A tyrosine on a strand near the N terminus sits at the center of this site, touched by both a strand and a helix of the binder. The target is a pyridoxamine 5'-phosphate oxidase family protein from Halobacteria, and the binder is a 64-residue minibinder. Every structure and every effect on binding described here is computed rather than measured.

Target sequence: MEHVEYVYTSGMTESAIDARLRAGEHGVLGLANGDDAYAVPLSYHYDGDRLLLRVSAHDGDGEKGRFIEATDTATFVCYEGSTDESWSVHVRGPIRRYERDVDEATLNEWFQPFRLFDEAVEDVAFDLYELRMETVTGRATVGR

Starting binder sequence: HDRYTPDNTLIVTVFFEHKGRDIIVTLEITDDDGVITLKVESNGTPEDVRIGLRLIAELLEAHQ

Structure prediction before any mutation:
Amino acid sequence: MEHVEYVYTSGMTESAIDARLRAGEHGVLGLANGDDAYAVPLSYHYDGDRLLLRVSAHDGDGEKGRFIEATDTATFVCYEGSTDESWSVHVRGPIRRYERDVDEATLNEWFQPFRLFDEAVEDVAFDLYELRMETVTGRATVGR
Amino acid sequence: HDRYTPDNTLIVTVFFEHKGRDIIVTLEITDDDGVITLKVESNGTPEDVRIGLRLIAELLEAHQ
Repeated sequence: MEHVEYVYTSGMTESAIDARLRAGEHGVLGLANGDDAYAVPLSYHYDGDRLLLRVSAHDGDGEKGRFIEATDTATFVCYEGSTDESWSVHVRGPIRRYERDVDEATLNEWFQPFRLFDEAVEDVAFDLYELRMETVTGRATVGR
Repeated sequence: HDRYTPDNTLIVTVFFEHKGRDIIVTLEITDDDGVITLKVESNGTPEDVRIGLRLIAELLEAHQ
């Protein structure tokens, strides 16, 4: 009895979700165009109220733009797993282009600097989008 | 905030050996607007389920 393996899976509290979103830097944005799904990993900034997403401006065939426009409710998933615990947070809501200019100092505070190889760095152009957080859920698992 | 959808489901699984067999017992507790639903699943006998539910109860007390 003293050494029983177990797994606990439960819903996260609002404060736990807030803490995880504040600490995280990346997630996966899910979009839909009818039956077609589109998913892209990207950096985010969470200020306690909304998600700002850094989306690469490179969109050679316009596919990302079409999916963003077609999506009524986008989803954003932030998650992490380790040996002893895992968690996931799901955010759902509309996505729209963030049109305000943001200076470089603020962008660097909001988003982790680009992770670069030892080779030369090139500017990465991106657009900002706001995901309105209409529905937020989270689950966590702890095991031993 | 009004945007948070509570996830009121707790799932606890215990793994133990009994009479030479590996036993898994899972208890799912859901609170749907005050209505508590319990679901139990196991690969074991009713005796194994009883043992597993006792272990789960001890774990739930420890996690308060």

The binder's first strand pairs with the target's backbone at Glu5, Val7 and Thr9, while its helix covers target Val4, Tyr6 and the central tyrosine, Tyr8. The binder's N-terminal loop reaches a second patch around target Asp49, Val136 and Arg139. All mutations are in the binder, and each variant is compared with the working design, the best so far, which is initially the starting sequence.

The first variant has glutamine in place of Thr5, asparagine in place of Thr9 and aspartate in place of Leu55. Thr5, in the loop, pairs with the backbone of target Val136 and touches Thr137. Binder Thr9, on the strand, bonds through its backbone to target Arg139, and helix residue Leu55 rests on target Val4. The variant is predicted to bind far worse and has no reliable pose. A charge beside the valine may be costly, but the mutations cannot be separated.

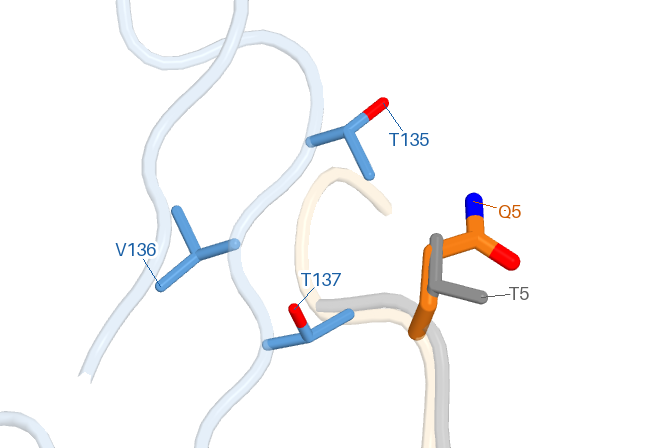
Glutamine in place of Thr5 near target Thr135, Val136 and Thr137, with the old side chain gray, the new one orange and target residues blue. These views use one predicted model apiece and draw its polar contacts as dashes; only those that persist from model to model count as bonds in the text.

Next comes glutamine in place of Thr9 alone, where the binder's backbone bonds to target Arg139. This is a far poorer predicted binder, with no dependable placement. Since the original contact uses the backbone, threonine may act indirectly, its branched side chain favoring an extended strand.

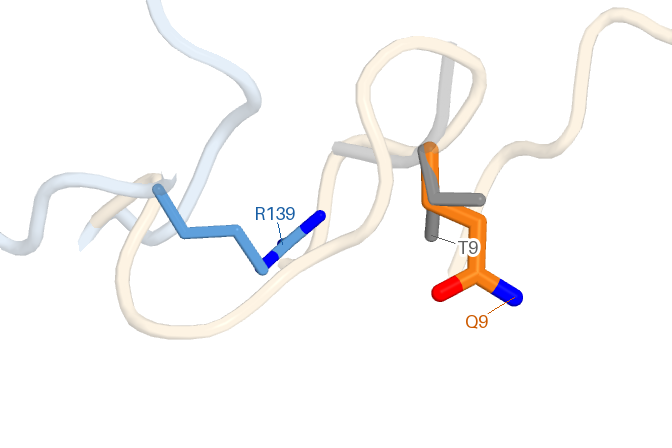
Glutamine in place of Thr9, laid onto the earlier pose beside target Arg139.

Another variant combines lysine in place of Tyr4, glutamate in place of Ile11 and histidine in place of Phe15. Loop residue Tyr4 lies against target Glu14, Ile17 and Val136. On the strand, Ile11 pairs with target Thr9, while Phe15 pairs with target Glu5 and touches Tyr6 and Val7. It is predicted to bind much worse, and its contacts are unresolved. Losing so much nonpolar surface could weaken both loop and strand.

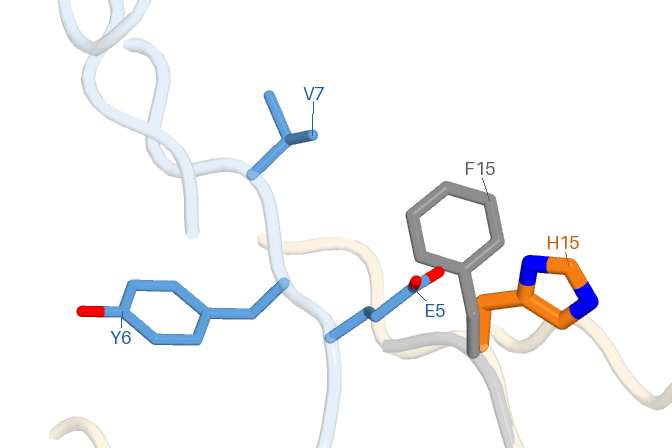
Histidine in place of Phe15, overlaid on the earlier pose with target Glu5, Tyr6 and Val7.

Proline in place of Arg3 alters a loop residue that forms a salt bridge with target Asp49, bonds to the backbones of target Gly48, Asp49 and Val136, and lies along Met133 and Glu134. The result is a far poorer predicted binder that finds no clear pose. Proline has neither the charge nor the backbone NH of arginine, and either loss could matter.

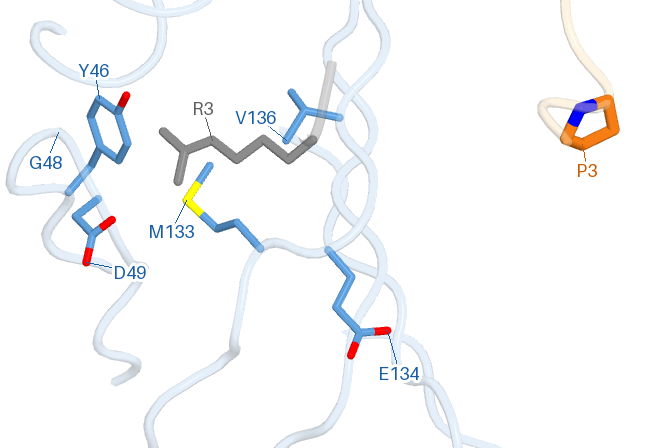
Proline in place of Arg3, set on the earlier pose among target Tyr46, Gly48, Asp49, Met133, Glu134 and Val136.

Leucine in place of Tyr4 comes with tryptophan in place of Ile11 and isoleucine in place of Leu55. The old residues meet the target's helix at Glu14 and Ile17, its strand at Thr9, and its Val4, respectively. Predicted binding is far worse, with no trustworthy complex. All the replacements are hydrophobic, which suggests that shape also matters at one or more of these positions.

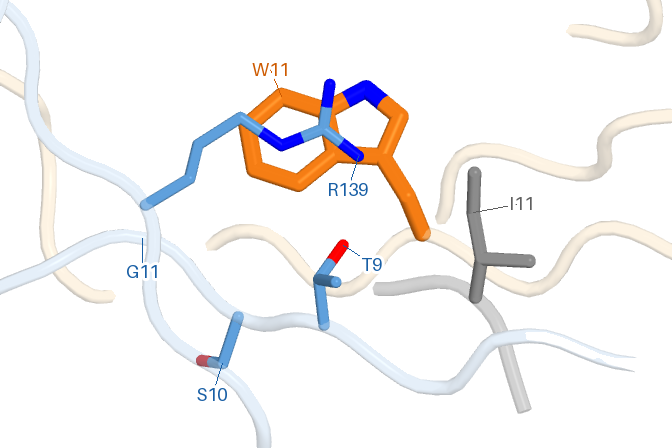
Tryptophan in place of Ile11 near target Thr9, Ser10, Gly11 and Arg139.

Lysine in place of Tyr4 returns, now with glutamate in place of Leu60 and phenylalanine in place of His63. Tyr4 leans on the target's helix, and the other two reach from the binder's helix to target Tyr8. This variant is predicted to bind far worse. No pose is settled, and the cause could lie in either patch.

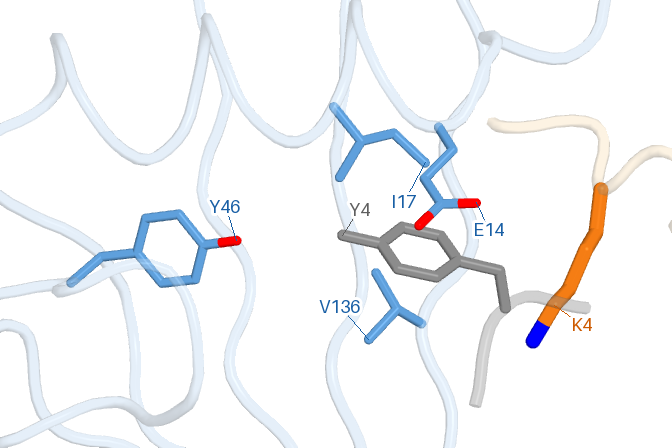
Lysine in place of Tyr4, laid onto the earlier pose near target Glu14, Ile17, Tyr46 and Val136.

The following variant carries asparagine in place of His1, leucine in place of Asp7 and methionine in place of Leu59. In the loop, His1 grazes target Glu14, while Asp7 touches target Gly11 and forms a salt bridge with Arg139. Helix residue Leu59 sits on target Tyr6. Together they give a much poorer predicted binder of uncertain placement. Removing the salt bridge is a plausible cause, though it is not tested alone.

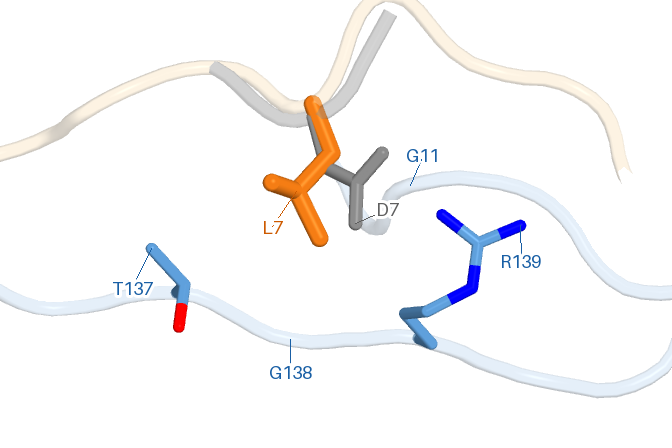
Leucine in place of Asp7 beside target Gly11, Thr137, Gly138 and Arg139.

Phenylalanine in place of Arg3 revisits the loop's link to target Asp49 and Val136. It is predicted to bind far worse, without a credible pose. Phenylalanine keeps the backbone NH that proline lacks, so the two results point to a need for arginine's side chain, probably its charge and hydrogen bonds.

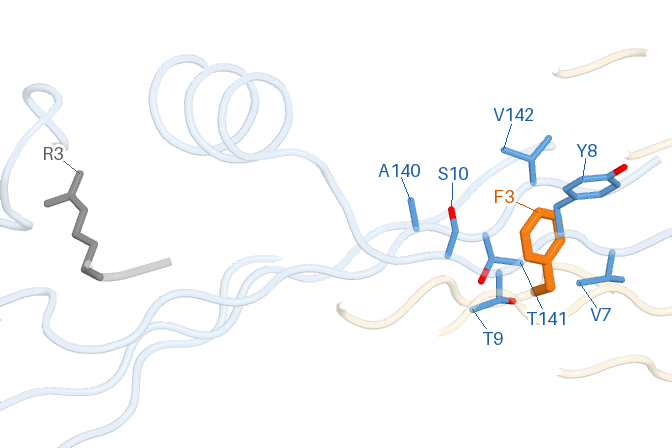
Phenylalanine in place of Arg3, superimposed on the earlier pose, with target Val7 to Ser10 and Ala140 to Val142 drawn.

Tryptophan in place of Leu60 enlarges a helix side chain that rests against target Tyr8. The variant is a poorer predicted binder. Its contacts cannot be read with confidence, but the indole may be too bulky for the space beside the tyrosine.

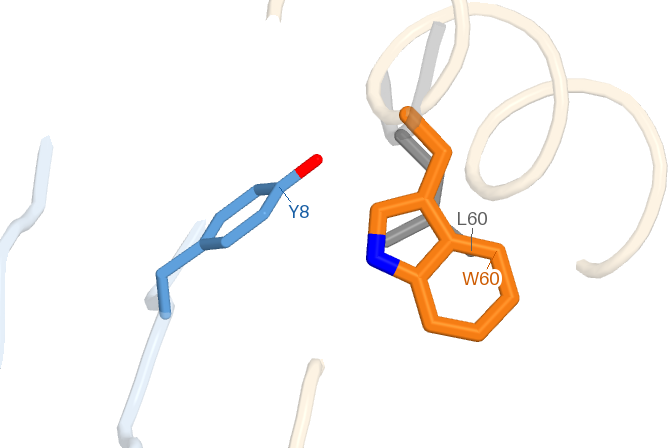
Tryptophan in place of Leu60, laid onto the earlier pose next to target Tyr8.

Aspartate in place of Leu10 puts a charge on the strand where leucine touches target Tyr8 and Ser10. This variant is predicted to bind far better and becomes the working design. Asp10 stays against target Tyr8 and now hydrogen bonds to it. Elsewhere, binder Arg3 gains a bond to target Tyr46, Ile11 reaches target Arg139, and Thr5 trades packing on target Thr137 for a backbone bond, while Phe15 leaves target Val7. A short polar group likely suits the hydroxyl-rich surroundings better than leucine does.

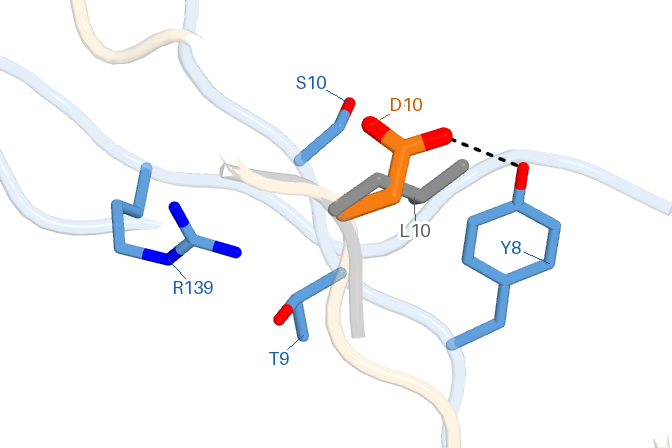
Aspartate in place of Leu10 with target Tyr8, Thr9, Ser10 and Arg139.

Farther along the strand, asparagine in place of Val14 changes a contact with target Val4. Predicted binding is about the same, and the mutation is not kept. Asn14 only brushes target Val4, Glu5 and Tyr6, but binder Phe16 now meets Val4, which may compensate.

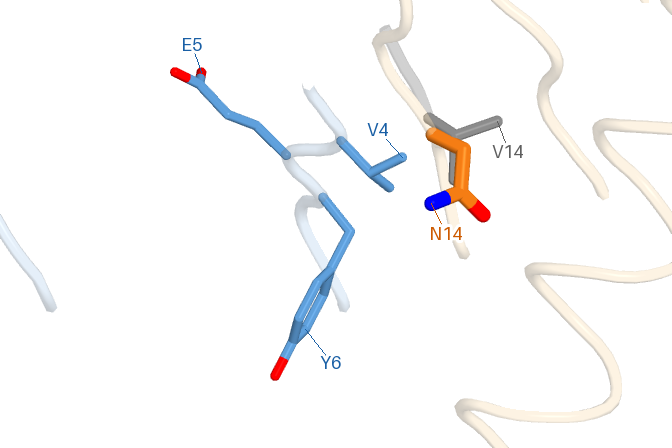
Asparagine in place of Val14 near target Val4, Glu5 and Tyr6.

Leucine in place of Tyr4 is then combined with glutamate in place of Asp7 and tyrosine in place of His63. In the working design, Tyr4 bonds to the backbone of target Met12 and lies against Thr13, Glu14 and Ile17. Asp7 pairs with target Arg139, and His63 bonds to target Tyr6 while touching Tyr8 and Arg144. The combination is predicted to bind worse. Leu4 shifts to target His90 and Thr137, Glu7 lacks the salt bridge, and binder Arg3 loses bonds to target Tyr46, Gly48 and Asp49. Tyr63 spreads over the target's C terminus and bonds to Arg144, but the losses in the loop seem to outweigh this.

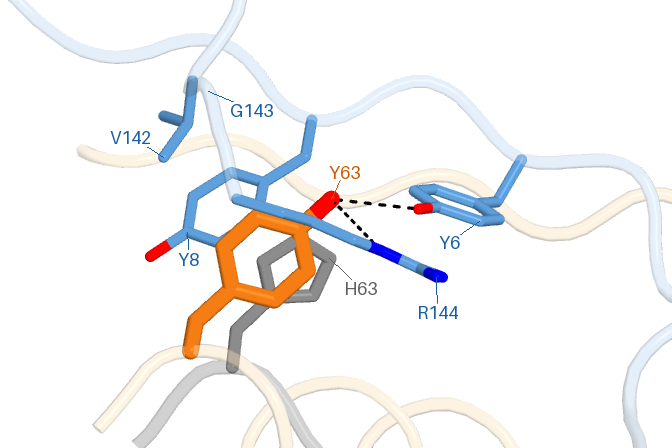
Tyrosine in place of His63 among target Tyr6, Tyr8, Val142, Gly143 and Arg144.

Proline in place of Thr5 changes a loop residue whose backbone bonds to target Val136 and Thr137. It yields a better predicted binder and is carried forward. Pro5 gives up those bonds and nestles against target Thr135 and Thr137, while binder Arg3 exchanges its bonds to target Tyr46 and Gly48 for one to the Met133 backbone. A stiffer loop may help, though the contacts alone do not explain the gain.

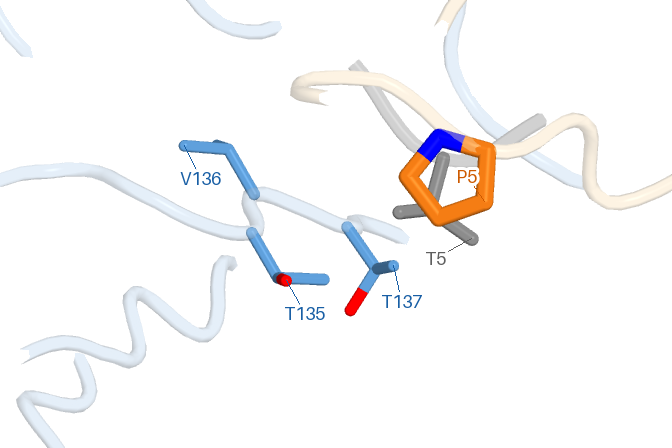
Proline in place of Thr5 beside target Thr135, Val136 and Thr137.

The next variant has tyrosine in place of Asp2, methionine in place of Ile11 and valine in place of Leu59. Loop residue Asp2 skims target Glu134, Ile11 pairs with target Thr9 and touches Arg139, and Leu59 covers target Tyr6. It is predicted to bind far worse. Tyr2 finds no lasting partner, Met11 keeps the pairing but leaves Arg139, and Val59 still meets Tyr6. Binder Arg3 also loses its salt bridge and backbone bond to target Asp49. A displaced loop may be responsible, but no single mutation can be blamed.

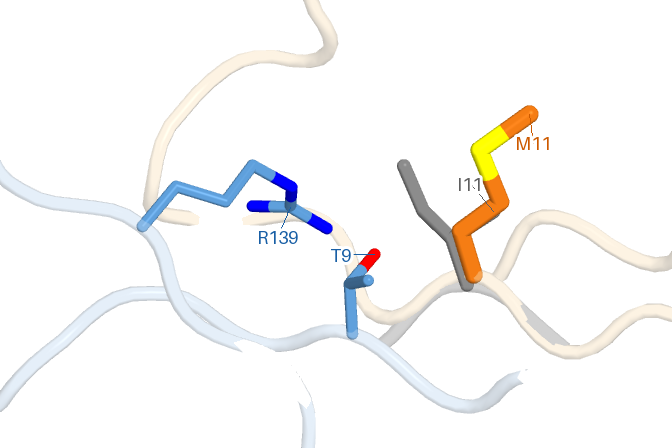
Methionine in place of Ile11 with target Thr9 and Arg139.

Glutamine in place of Pro5 arrives with alanine in place of Glu58 and isoleucine in place of Leu59. Pro5 touches target Thr135 and Thr137, Leu59 touches target Tyr6, and its helix neighbor Glu58 has no stable target contact. Predicted to bind better, this variant becomes the working design. Gln5 stays against Thr135 and restores the backbone bonds to target Val136 and Thr137, Ile59 remains on Tyr6, and Ala58 stays clear. Binder Arg3 regains target Tyr46 and Gly48 but loses the Asp49 salt bridge. Combining packing with backbone pairing at position 5 may help, although the helix mutations could contribute. Gln5 also appears in the first variant, whose result may therefore reflect its other mutations or its different background.

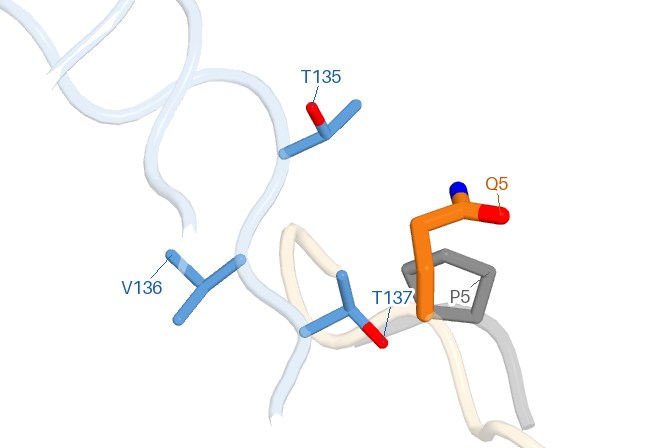
Glutamine in place of Pro5 beside target Thr135, Val136 and Thr137.

Isoleucine in place of Phe15 replaces a ring that lies on target Glu5 and Tyr6. The variant is a comparable predicted binder, and Phe15 stays. Ile15 loses the packing but keeps the backbone pairing with Glu5, suggesting that the ring is dispensable here.

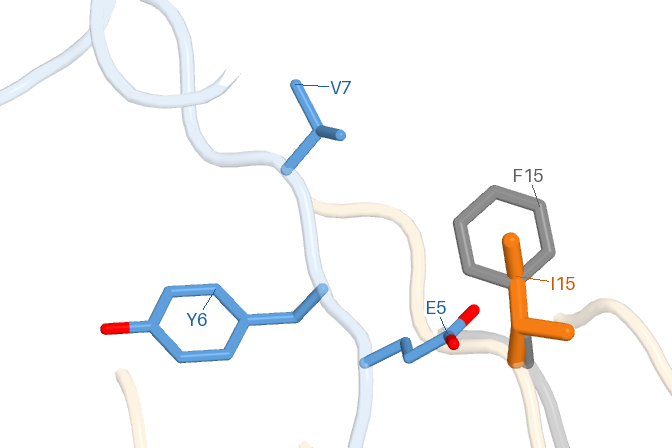
Isoleucine in place of Phe15 near target Glu5, Tyr6 and Val7.

Valine in place of Ile56 trims a helix residue with no persistent target contact. Predicted binding hardly changes, and the working design stands. Val56 also stays off the target, and a new contact between binder Ile59 and target Met1 appears to add little.

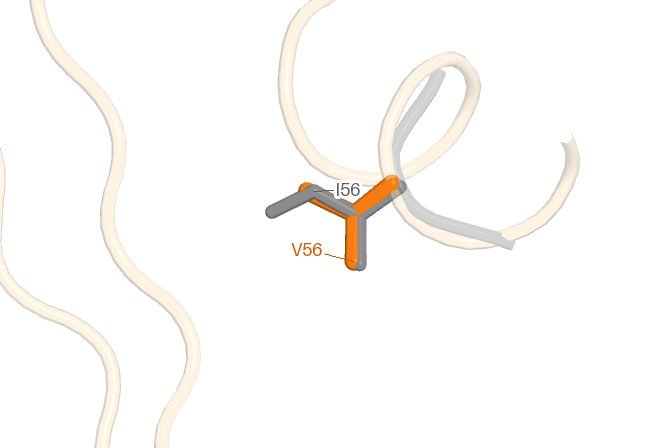
Valine in place of Ile56, with no target residue close enough to draw.

Threonine in place of Ile24 alters the binder's second strand, away from the interface. This variant is predicted to bind about as well and is not adopted. Thr24 likewise has no regular target partner, which probably explains the neutral result.

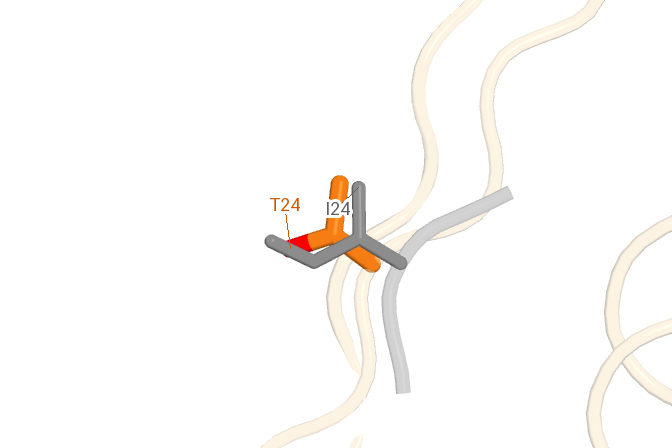
Threonine in place of Ile24, with no target residue near enough to show.

Tyrosine in place of Asp7 is joined by histidine in place of Val14 and arginine in place of Phe15. Asp7 forms the salt bridge with target Arg139, Val14 touches target Val4, and Phe15 covers target Glu5 and Tyr6. The outcome is a far poorer predicted binder. Tyr7 lies against target Gly11 and Thr137 to Arg139 without a charge pair. His14 leaves Val4 and bonds to the Glu5 backbone, and Arg15 retains only its backbone pairing. Positions 14 and 15 each tolerate a different single mutation, so suspicion falls on losing Asp7, though these particular replacements could also hurt.

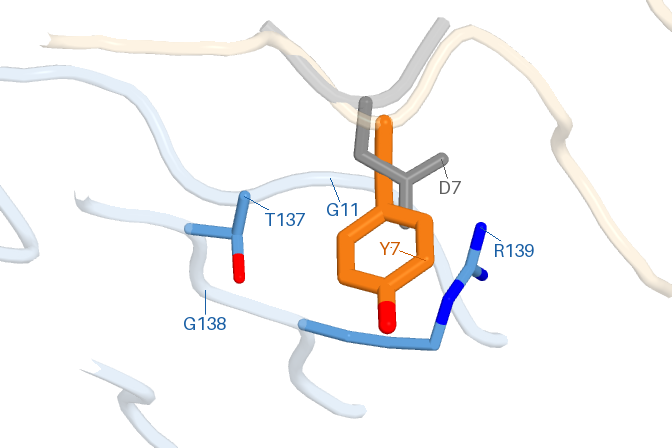
Tyrosine in place of Asp7 with target Gly11, Thr137, Gly138 and Arg139.

The best design overall has glutamine in place of Thr5, aspartate in place of Leu10, alanine in place of Glu58 and isoleucine in place of Leu59. It is predicted to bind far better than the start, and its interface is modelled with confidence.

Final binder sequence: HDRYQPDNTDIVTVFFEHKGRDIIVTLEITDDDGVITLKVESNGTPEDVRIGLRLIAAILEAHQ

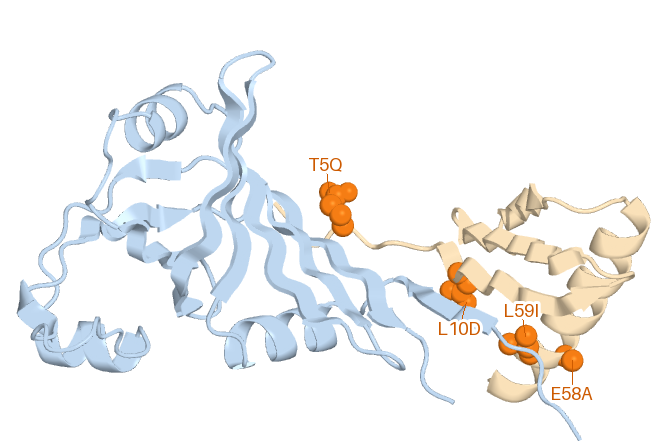
The whole final complex, with the target pale blue, the binder pale orange and side chains that differ from the start as orange spheres.

The predictions favor a binder whose strand pairs with target Glu5, Val7 and Thr9 through positions 15, 13 and 11. The clearest side-chain preference is aspartate over leucine at position 10, where it hydrogen bonds to target Tyr8. Aliphatic residues at 12, 55, 59 and 60 cover target Val4, Tyr6 and Tyr8, and His63 adds a bond to Tyr6. In the loop, the favored designs have arginine at 3 reaching toward target Asp49, tyrosine at 4 against the target's helix, glutamine or proline at 5 beside target Thr135, and aspartate at 7 opposite target Arg139. The evidence for positions 4 and 7, and for isoleucine at 11, comes only from combined mutations.

The predictions disfavor proline or phenylalanine at 3, glutamine for threonine at 9 and tryptophan at 60, all tested on the starting design, along with every combination that removes Tyr4, Asp7 or Ile11. Positions 14, 15, 24 and 56 each accept the single mutation tried there with little change in predicted binding.